Design review of a nanobody against a STAS-like domain protein

The target, a STAS-like domain-containing protein from Rhodobacterales: MVIFVNGVVPSCDTAQQGYAVFKVLSNALSHSDKPIRVDFAHIPNVTSSFVNTAFIPLLDALPFDEIKRRVVVVGANRQIANMLRTRMSAHSQRKAVAA

The starting nanobody (VHH): EVQLVESGGGLVQPGGSLRLSCAASGRTDDIMIMAWFRQAPGQEREFVAGIQVVLGSTLYADSVRGRFTNSRDNSKNTLYLQMNSLRAEDTAVYYCAAKPPGDDISYSRRNLYDYWGQGTLVTVSS

Here is the predicted structure of the unmutated complex.
Amino acid sequence: MVIFVNGVVPSCDTAQQGYAVFKVLSNALSHSDKPIRVDFAHIPNVTSSFVNTAFIPLLDALPFDEIKRRVVVVGANRQIANMLRTRMSAHSQRKAVAA
Amino acid sequence: EVQLVESGGGLVQPGGSLRLSCAASGRTDDIMIMAWFRQAPGQEREFVAGIQVVLGSTLYADSVRGRFTNSRDNSKNTLYLQMNSLRAEDTAVYYCAAKPPGDDISYSRRNLYDYWGQGTLVTVSS
């Protein structure tokens, strides 16, 4: 399955936009064990507000290794790829302390 | 644009149980976390339990962990609080609250919750 980010939101600037993507992604993950492709074509950048709501809440339910296996980011430029990687990695290291 | 209506409060003896309900209606698409807060007379409103509405991840205040269970019926947009082993200190008005997406994804911070119900009174008294 492929989720076209620009088909869900016009930009990746706000927490509300991130949550819209999160809902689509979470639904896809609950429906299939196969990798979900998240395509950032036509998206020039993402904010931390977007990432905090689009991807970070998955760490409440799934280990980071499983997320990396099941959620495949495609079409992301360097800024997007770096933002996703650094924020997911940092938050996953803090998850064991939170709760 | 979100309306929250609590029900299920009442008078119960210590050690008893109650189940609270909160029906959500309106623009519920923008709700990230639903939670229960409570307020005893002369005290500030305090966090009790919260749930991430899509994943079902839950967080409990230490004072209720193991006694209260937060759950959600996805098909009805209804939040439940099952309260067991009730104690006199659980006496309060219980509020349902809803939090939209924002930079702070914390469950327990009252000021992040935009929508509040009217509250339902729980009295634990012998």
């Amino acid at each position: 399955m492929v989720i076209f980010v620009n088909g869900v939101v016009p930009s990746c600037d706000t927490a509300q936009q991130g949550y819209a993507v999160f809902k689509v992604l979470s639904n896809a993950l609950s429906h299939s064990d196969k990798p979900i492709r998240v395509d950032f074509a036509h998206i020039p950048n993402v904010t931390s507000s977007f990432v905090n709501t689009a991807f970070i809440p998955l760490l409440d339910a799934l280990p980071f290794d499983e997320i990396k296996r099941r959620v495949v980011v495609v079409g992301a430029n360097r800024q997007i790829a770096n933002m996703l990687r650094t924020r997911m990695s940092a938050h996953s290291q803090r998850k064991a302390v939170a709760a | 644009e979100v309306q929250l209506v609590e029900s299920g409060g009442g008078l119960v003896q210590p050690g008893g149980s109650l189940r609270l309900s909160c029906a959500a209606s309106g623009r519920t698409d923008d709700i990230m976390i639903m939670a229960w807060f409570r307020q005893a007379p002369g005290q500030e409103r305090e966090f009790v339990a919260g749930i991430q509405v899509v994943l079902g991840s839950t967080l409990y205040a230490d004072s209720v962990r193991g006694r209260f269970t937060n759950s959600r019926d996805n098909s009805k947009n209804t939040l439940y609080l099952q309260m067991n082993s009730l104690r006199a200190e659980d006496t309060a008005v219980y509020y349902c609250a809803a939090k939209p997406p924002g930079d702070d994804i914390s469950y327990s911070r009252r000021n992040l919750y935009d929508y509040w119900g009217q509250g339902t009174l729980v009295t634990v008294s012998s």

The site was a largely helical surface of the target. In the starting model, the binder's CDR1 lay against target Tyr19 and Lys23, CDR2 reached from Phe22 to Asp60 and Ala61, and CDR3 met Ala15, Ser49, Asn52 and Ile56. Residues are numbered sequentially along each chain, without an antibody numbering scheme. All structures and outcomes here were computed, and no affinity was measured. Each variant was compared with the template, the best design up to that point, and every mutation was in the binder.

1. Ile105Gln, in CDR3, lowered the predicted affinity. The isoleucine had rested on target Ile56, whereas the glutamine lay against target Asn52 and hydrogen-bonded to its backbone. Elsewhere, binder Ser57 gained a hydrogen bond to the backbone of target Asp60, and binder Gln52 lost its bond to target Tyr19. The new polar contacts apparently did not repay these losses.

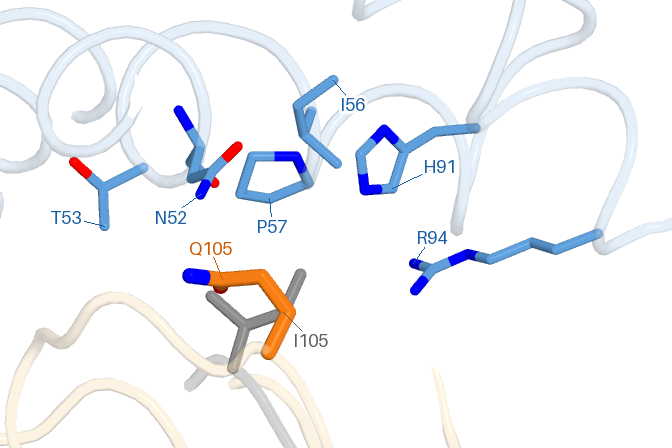
Ile105Gln near target Asn52 and Ile56, with the old side chain in gray, the new one in orange and target residues in blue. Here and below, any dashes link polar atoms that lie close in one sampled model; the text follows the consensus of the predictions, so the two can differ.

2. Leu55Tyr, in CDR2, was strongly disfavored by the calculation. The leucine had nestled among target Phe22, Leu58 and Ala61, and with tyrosine the model could not place the binder reliably. A rigid ring ending in a hydroxyl may have been too long or too polar for that hydrophobic patch.

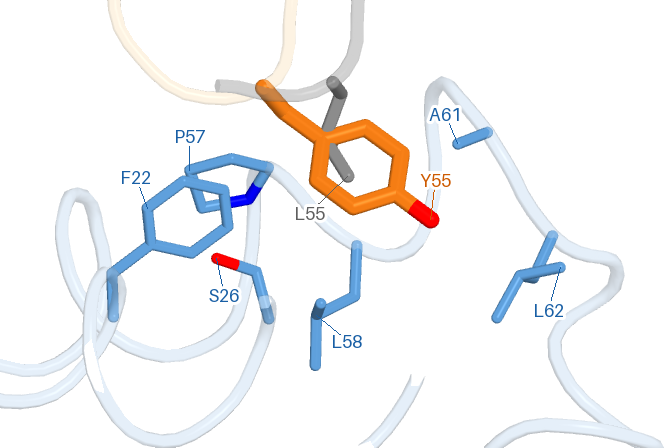
Leu55Tyr near target Phe22, Leu58 and Ala61.

3. With Ile105Tyr, predicted binding was about the same. The ring kept the contact with target Ile56, extended to Pro57 and Asp60, and hydrogen-bonded to Asp60. Binder Gln52 again lost its bond to target Tyr19, so gains and losses may have cancelled.

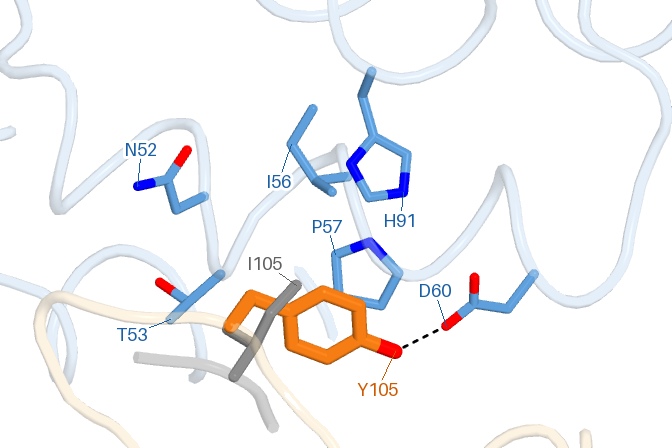
Ile105Tyr near target Ile56, Pro57 and Asp60.

4. Val54Ile and Ser57Ala in CDR2, with Pro101Glu in CDR3, gave a variant far less likely to bind, by the model. The original residues had touched target Phe22, Asp60, and the Ala15 and Tyr19 patch, respectively. No dependable complex emerged. Putting a charge against that largely nonpolar patch was a plausible cause, but the mutations were not separated.

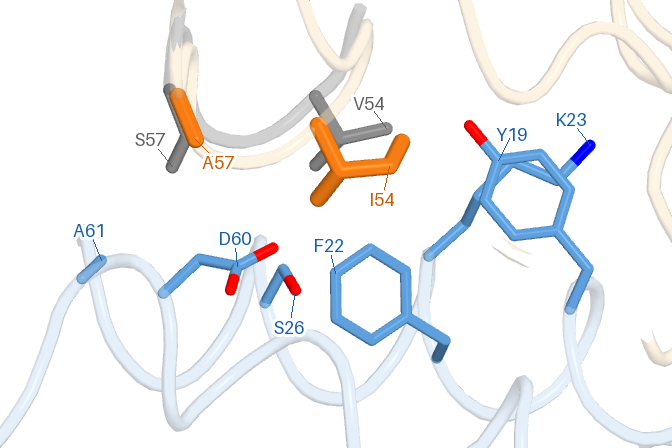
Val54Ile and Ser57Ala laid onto the template's pose, near target Phe22 and Asp60.

5. Ile33Tyr, in CDR1, raised the predicted affinity greatly and became the template. The isoleucine had made no consistent contact, while the longer tyrosine reached target Asp60 and donated a hydrogen bond, a good match for a carboxylate. Binder Leu55 traded target Ala61 for Ser26, binder Ile105 gained target His91, and binder Val54 left target Phe22. The benefit may have come from this resettling as well as from the bond.

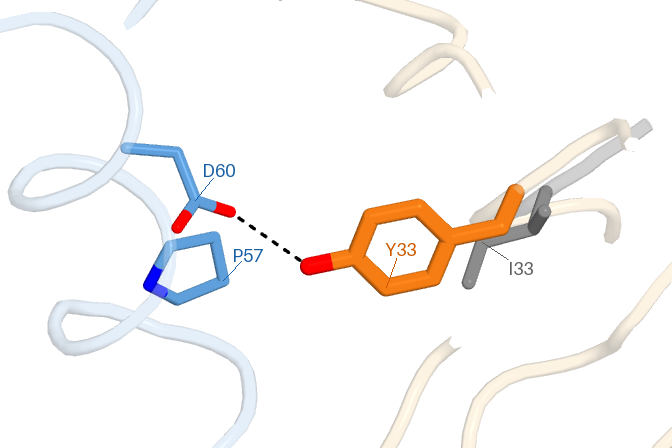
Ile33Tyr near target Pro57 and Asp60.

6. Val54Pro, with Ile105Val and Tyr107Arg in CDR3, left the predicted affinity essentially unchanged. Pro54 lay on target Tyr19 and Phe22, where valine had met Tyr19 and Lys23. Val105 kept target Asn52 but lost His91. Arg107, replacing a tyrosine with no stable partner, formed a salt bridge with target Asp60 but also came near target Lys95. Binder Gln52 switched its hydrogen bonding from target Tyr19 to Asp60 and the Pro57 backbone. Repulsion from the lysine, or the lost His91 contact, may have offset the gains.

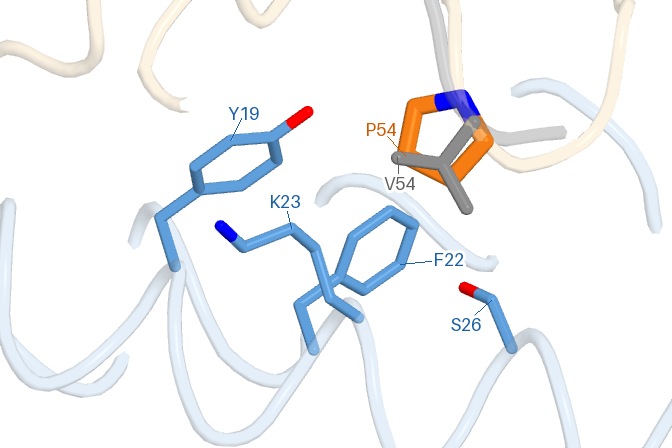
Val54Pro near target Tyr19, Phe22 and Lys23.

7. The combination of Ile31Ala in CDR1 with Gly102Ala and Ile105Pro in CDR3 was predicted to bind much worse. In the template, the Ile31 backbone hydrogen-bonded to target Tyr19, Gly102 grazed target Ala15 and Thr53, and Ile105 met target Asn52 and His91. The variant had no trustworthy pose. Proline restricts the backbone and might have distorted CDR3, though any of these mutations could have contributed.

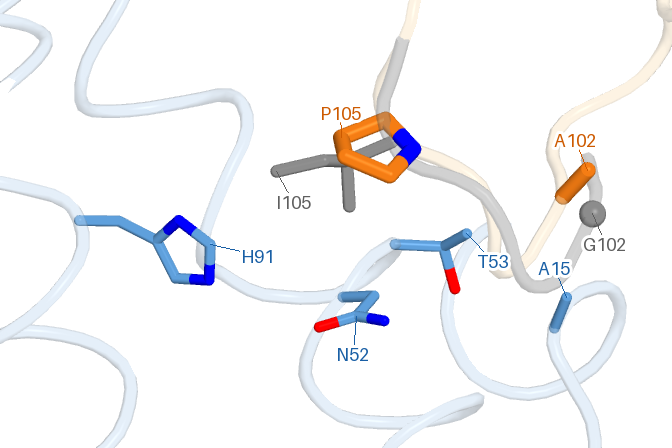
Ile105Pro and Gly102Ala laid onto the template's pose, near target Ala15, Asn52, Thr53 and His91.

8. Ile105Val alone was neither favored nor disfavored by the calculation. The valine retained target Asn52 and His91 and also touched Ile56. A slightly smaller branched hydrophobic side chain seemed to serve equally well.

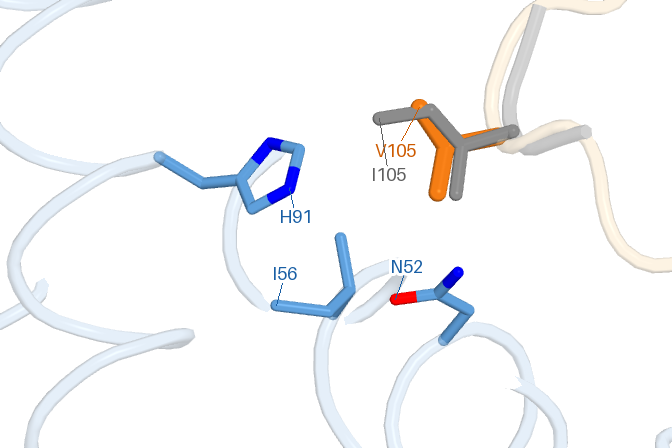
Ile105Val near target Asn52, Ile56 and His91.

9. Asp29Ser and Ile31Val in CDR1, together with Ser57Thr, made little difference to predicted binding. Positions 29 and 31 kept their hydrogen bonds to target Lys23 and Tyr19, probably because these came from the backbone. Thr57 covered target Asp60 and Ala61 as serine had. Binder Tyr33 lost its bond to target Asp60, and binder Gln52 its bond to Tyr19, which suggested that the Tyr33 bond alone did not explain the gain in variant 5.

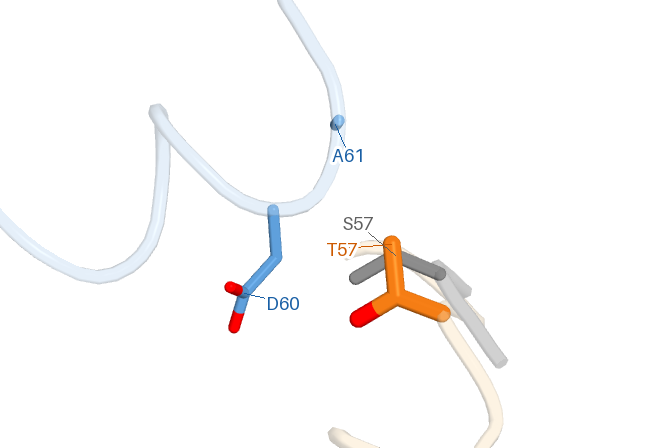
Ser57Thr near target Asp60 and Ala61.

10. Val54Pro, Gly102Asn and Tyr107Arg together were predicted to bind better, and all were carried into a new template. As in variant 6, Pro54 sat against the rings of target Tyr19 and Phe22, Arg107 paired with target Asp60, and binder Gln52 turned toward target Pro57 and Asp60. This time Ile105 was retained, and no close approach to target Lys95 appeared. Asn102 only brushed target Ala15 and Thr53, as glycine had, so its contacts did not explain the gain. No single mutation could be credited.

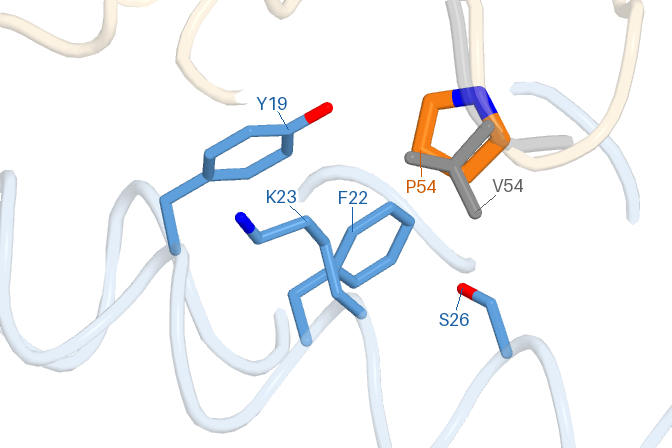
Val54Pro near target Tyr19, Phe22, Lys23 and Ser26.

11. Predicted affinity held level with Asn111Ser, in CDR3. Neither residue made a lasting contact with the target, consistent with a position outside the interface.

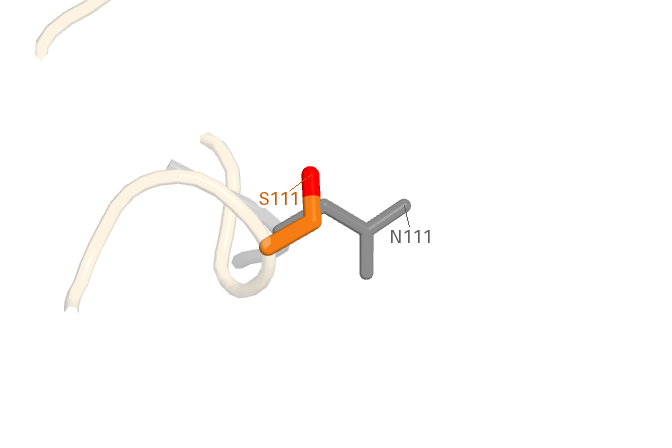
Asn111Ser, with no target residue close enough to be drawn.

12. Leu55Tyr, repeated on this template, made binding far less likely, by the model. The leucine here lay among target Phe22, Ser26 and Ala61, and tyrosine again left the complex unresolved. The same result in both backgrounds suggested a space that suited leucine much better than a phenol ring.

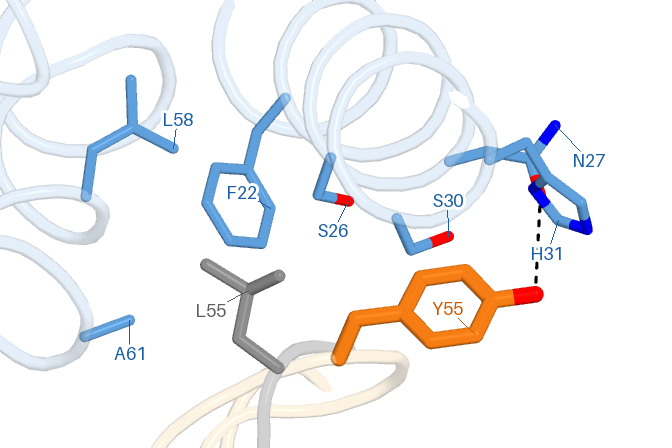
Leu55Tyr near target Phe22, Ser26 and Ala61.

13. For Ile31Leu, Pro101Val and Ile105Asp together, the predicted affinity was much lower. The Ile31 backbone had bonded to target Tyr19, Pro101 had fitted against target Ala15, Gln16 and Tyr19, and Ile105 against target Asn52, Ile56 and His91. The model found no convincing arrangement. Losing the proline's rigidity or placing a carboxylate beside target Ile56 could each have been responsible.

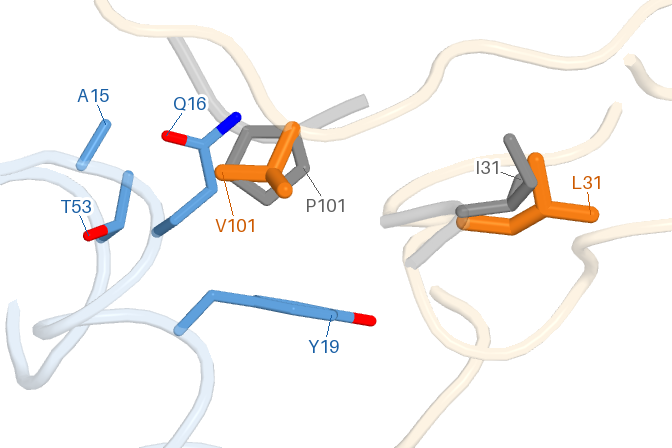
Pro101Val and Ile31Leu near target Ala15, Gln16, Tyr19 and Thr53.

14. Pro101Tyr on its own was heavily disfavored by the calculation. The proline's fit against target Ala15, Gln16 and Tyr19 gave way to an uncertain pose. Its compact ring probably both filled a tight space and shaped CDR3, a reading consistent with the poor results of variants carrying glutamate or valine there.

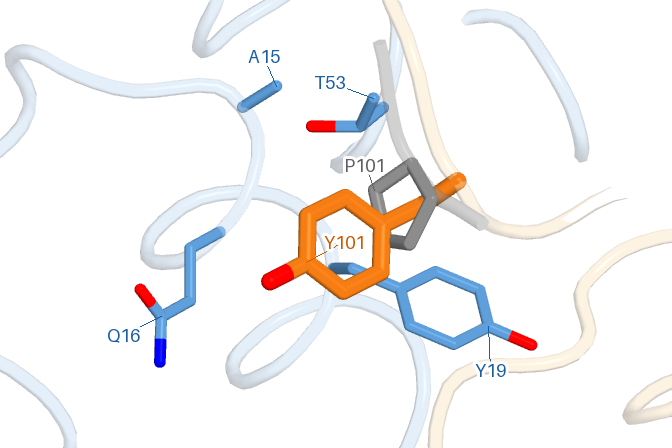
Pro101Tyr near target Ala15, Gln16 and Tyr19.

15. A variant combining Tyr33Met, Ile105Arg and Arg107Met was predicted to bind far worse. Methionine could supply neither the Tyr33 hydrogen bond nor the Arg107 salt bridge to target Asp60. Arginine at 105 also brought a positive charge to the region of target Ile56, His91 and Arg94. With no reliable pose, these possible causes could not be told apart.

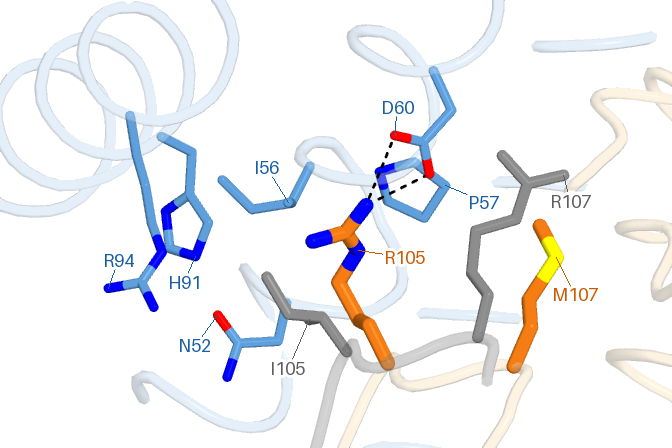
Ile105Arg and Arg107Met near target Ile56, Asp60, His91 and Arg94.

16. Ile105Tyr, on this template, gave a lower predicted affinity. The tyrosine kept the isoleucine's contacts with target Asn52, Ile56 and His91, added Arg94 and hydrogen-bonded to His91, while binder Pro101 lost target Gln16. In variant 3, where it had been neutral, the ring had reached target Asp60, which binder Tyr33 and Arg107 now engaged. Lying toward His91 instead, it may have displaced CDR3 a little.

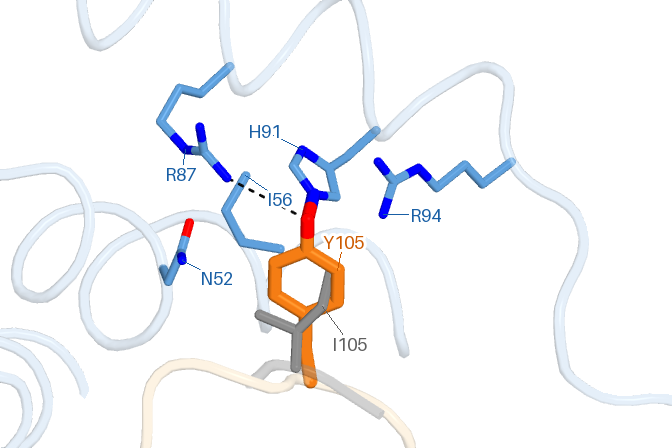
Ile105Tyr near target Asn52, Ile56, His91 and Arg94.

17. Asp30Gly and Met32Lys in CDR1, with Pro54Gly, sharply reduced the modelled likelihood of binding. Asp30 had formed a salt bridge with target Lys23, Met32 had spanned target Tyr19, Thr53 and Pro57, and Pro54 had covered target Tyr19 and Phe22. No credible complex remained. The glycines removed side chains and probably loosened the loops, and lysine put a charge on a mostly nonpolar surface, but none was tested alone.

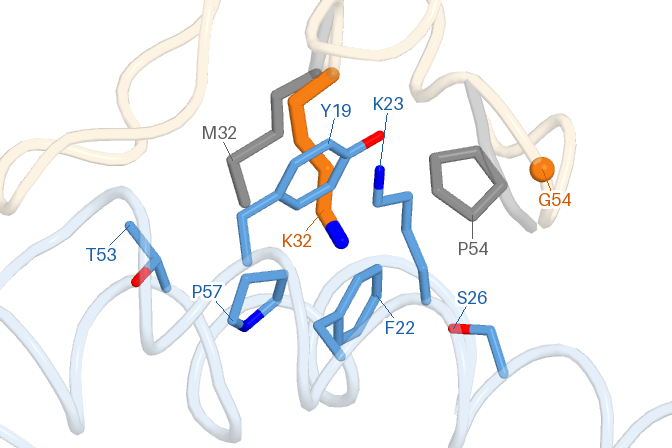
Met32Lys and Pro54Gly laid onto the template's pose, near target Tyr19, Phe22, Thr53 and Pro57.

18. Tyr33His, with Asp103Pro and Ile105Thr in CDR3, was predicted to bind much worse. Asp103 had hydrogen-bonded to target Ser49 and, through its backbone, to Asn52, and proline has neither a carboxylate nor a backbone NH. Histidine may have been too short to reach target Asp60, and threonine offered target Ile56 less hydrophobic surface. The pose was too uncertain to show which mattered.

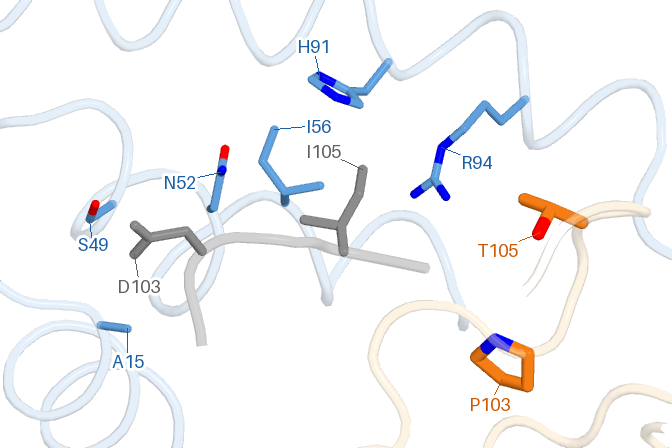
Ile105Thr and Asp103Pro laid onto the template's pose, near target Ser49, Asn52, Ile56 and His91.

The best design was variant 10, carrying Ile33Tyr, Val54Pro, Gly102Asn and Tyr107Arg. It was predicted to bind far better than the starting nanobody, and its interface was modelled with confidence.

Its sequence: EVQLVESGGGLVQPGGSLRLSCAASGRTDDIMYMAWFRQAPGQEREFVAGIQVPLGSTLYADSVRGRFTNSRDNSKNTLYLQMNSLRAEDTAVYYCAAKPPNDDISRSRRNLYDYWGQGTLVTVSS

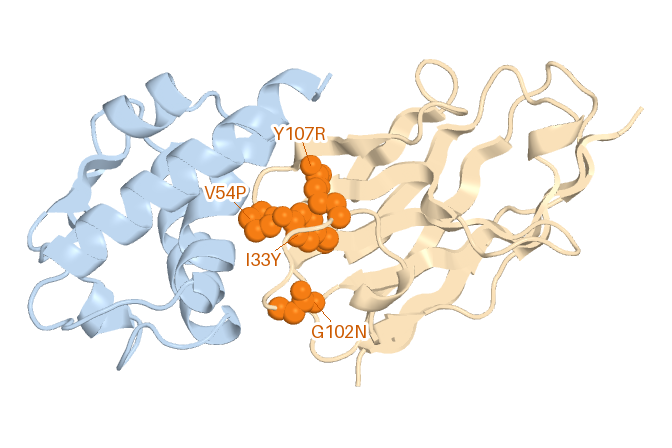
The final complex, with the target in pale blue, the binder in pale orange and the side chains that differ from the start as orange spheres.

Against this target, the predictions favored compact nonpolar residues on the face around target Tyr19 and Phe22, and polar partners for target Asp60. The clearest evidence was for binder Tyr33 beside Asp60, Leu55 against Phe22, Pro101 against Ala15 and Tyr19, and isoleucine or valine at 105 near Asn52, Ile56 and His91. Pro54 on the aromatic rings and Arg107 at Asp60 were favored only as part of a combination with Asn102.

The best model also used binder Met32 on target Tyr19, Gln52 at target Asp60, Asp30 against target Lys23 and Asp103 at target Ser49 and Asn52, although none was varied alone. Conservative changes at binder positions 29, 31, 57 and 111 were tolerated. The calculation disfavored tyrosine at 55 or 101, glutamine at 105 and, in the final template, tyrosine at 105. It also disfavored every combination that put a charge at 32, 101 or 105, where the best design presented a hydrophobic side chain.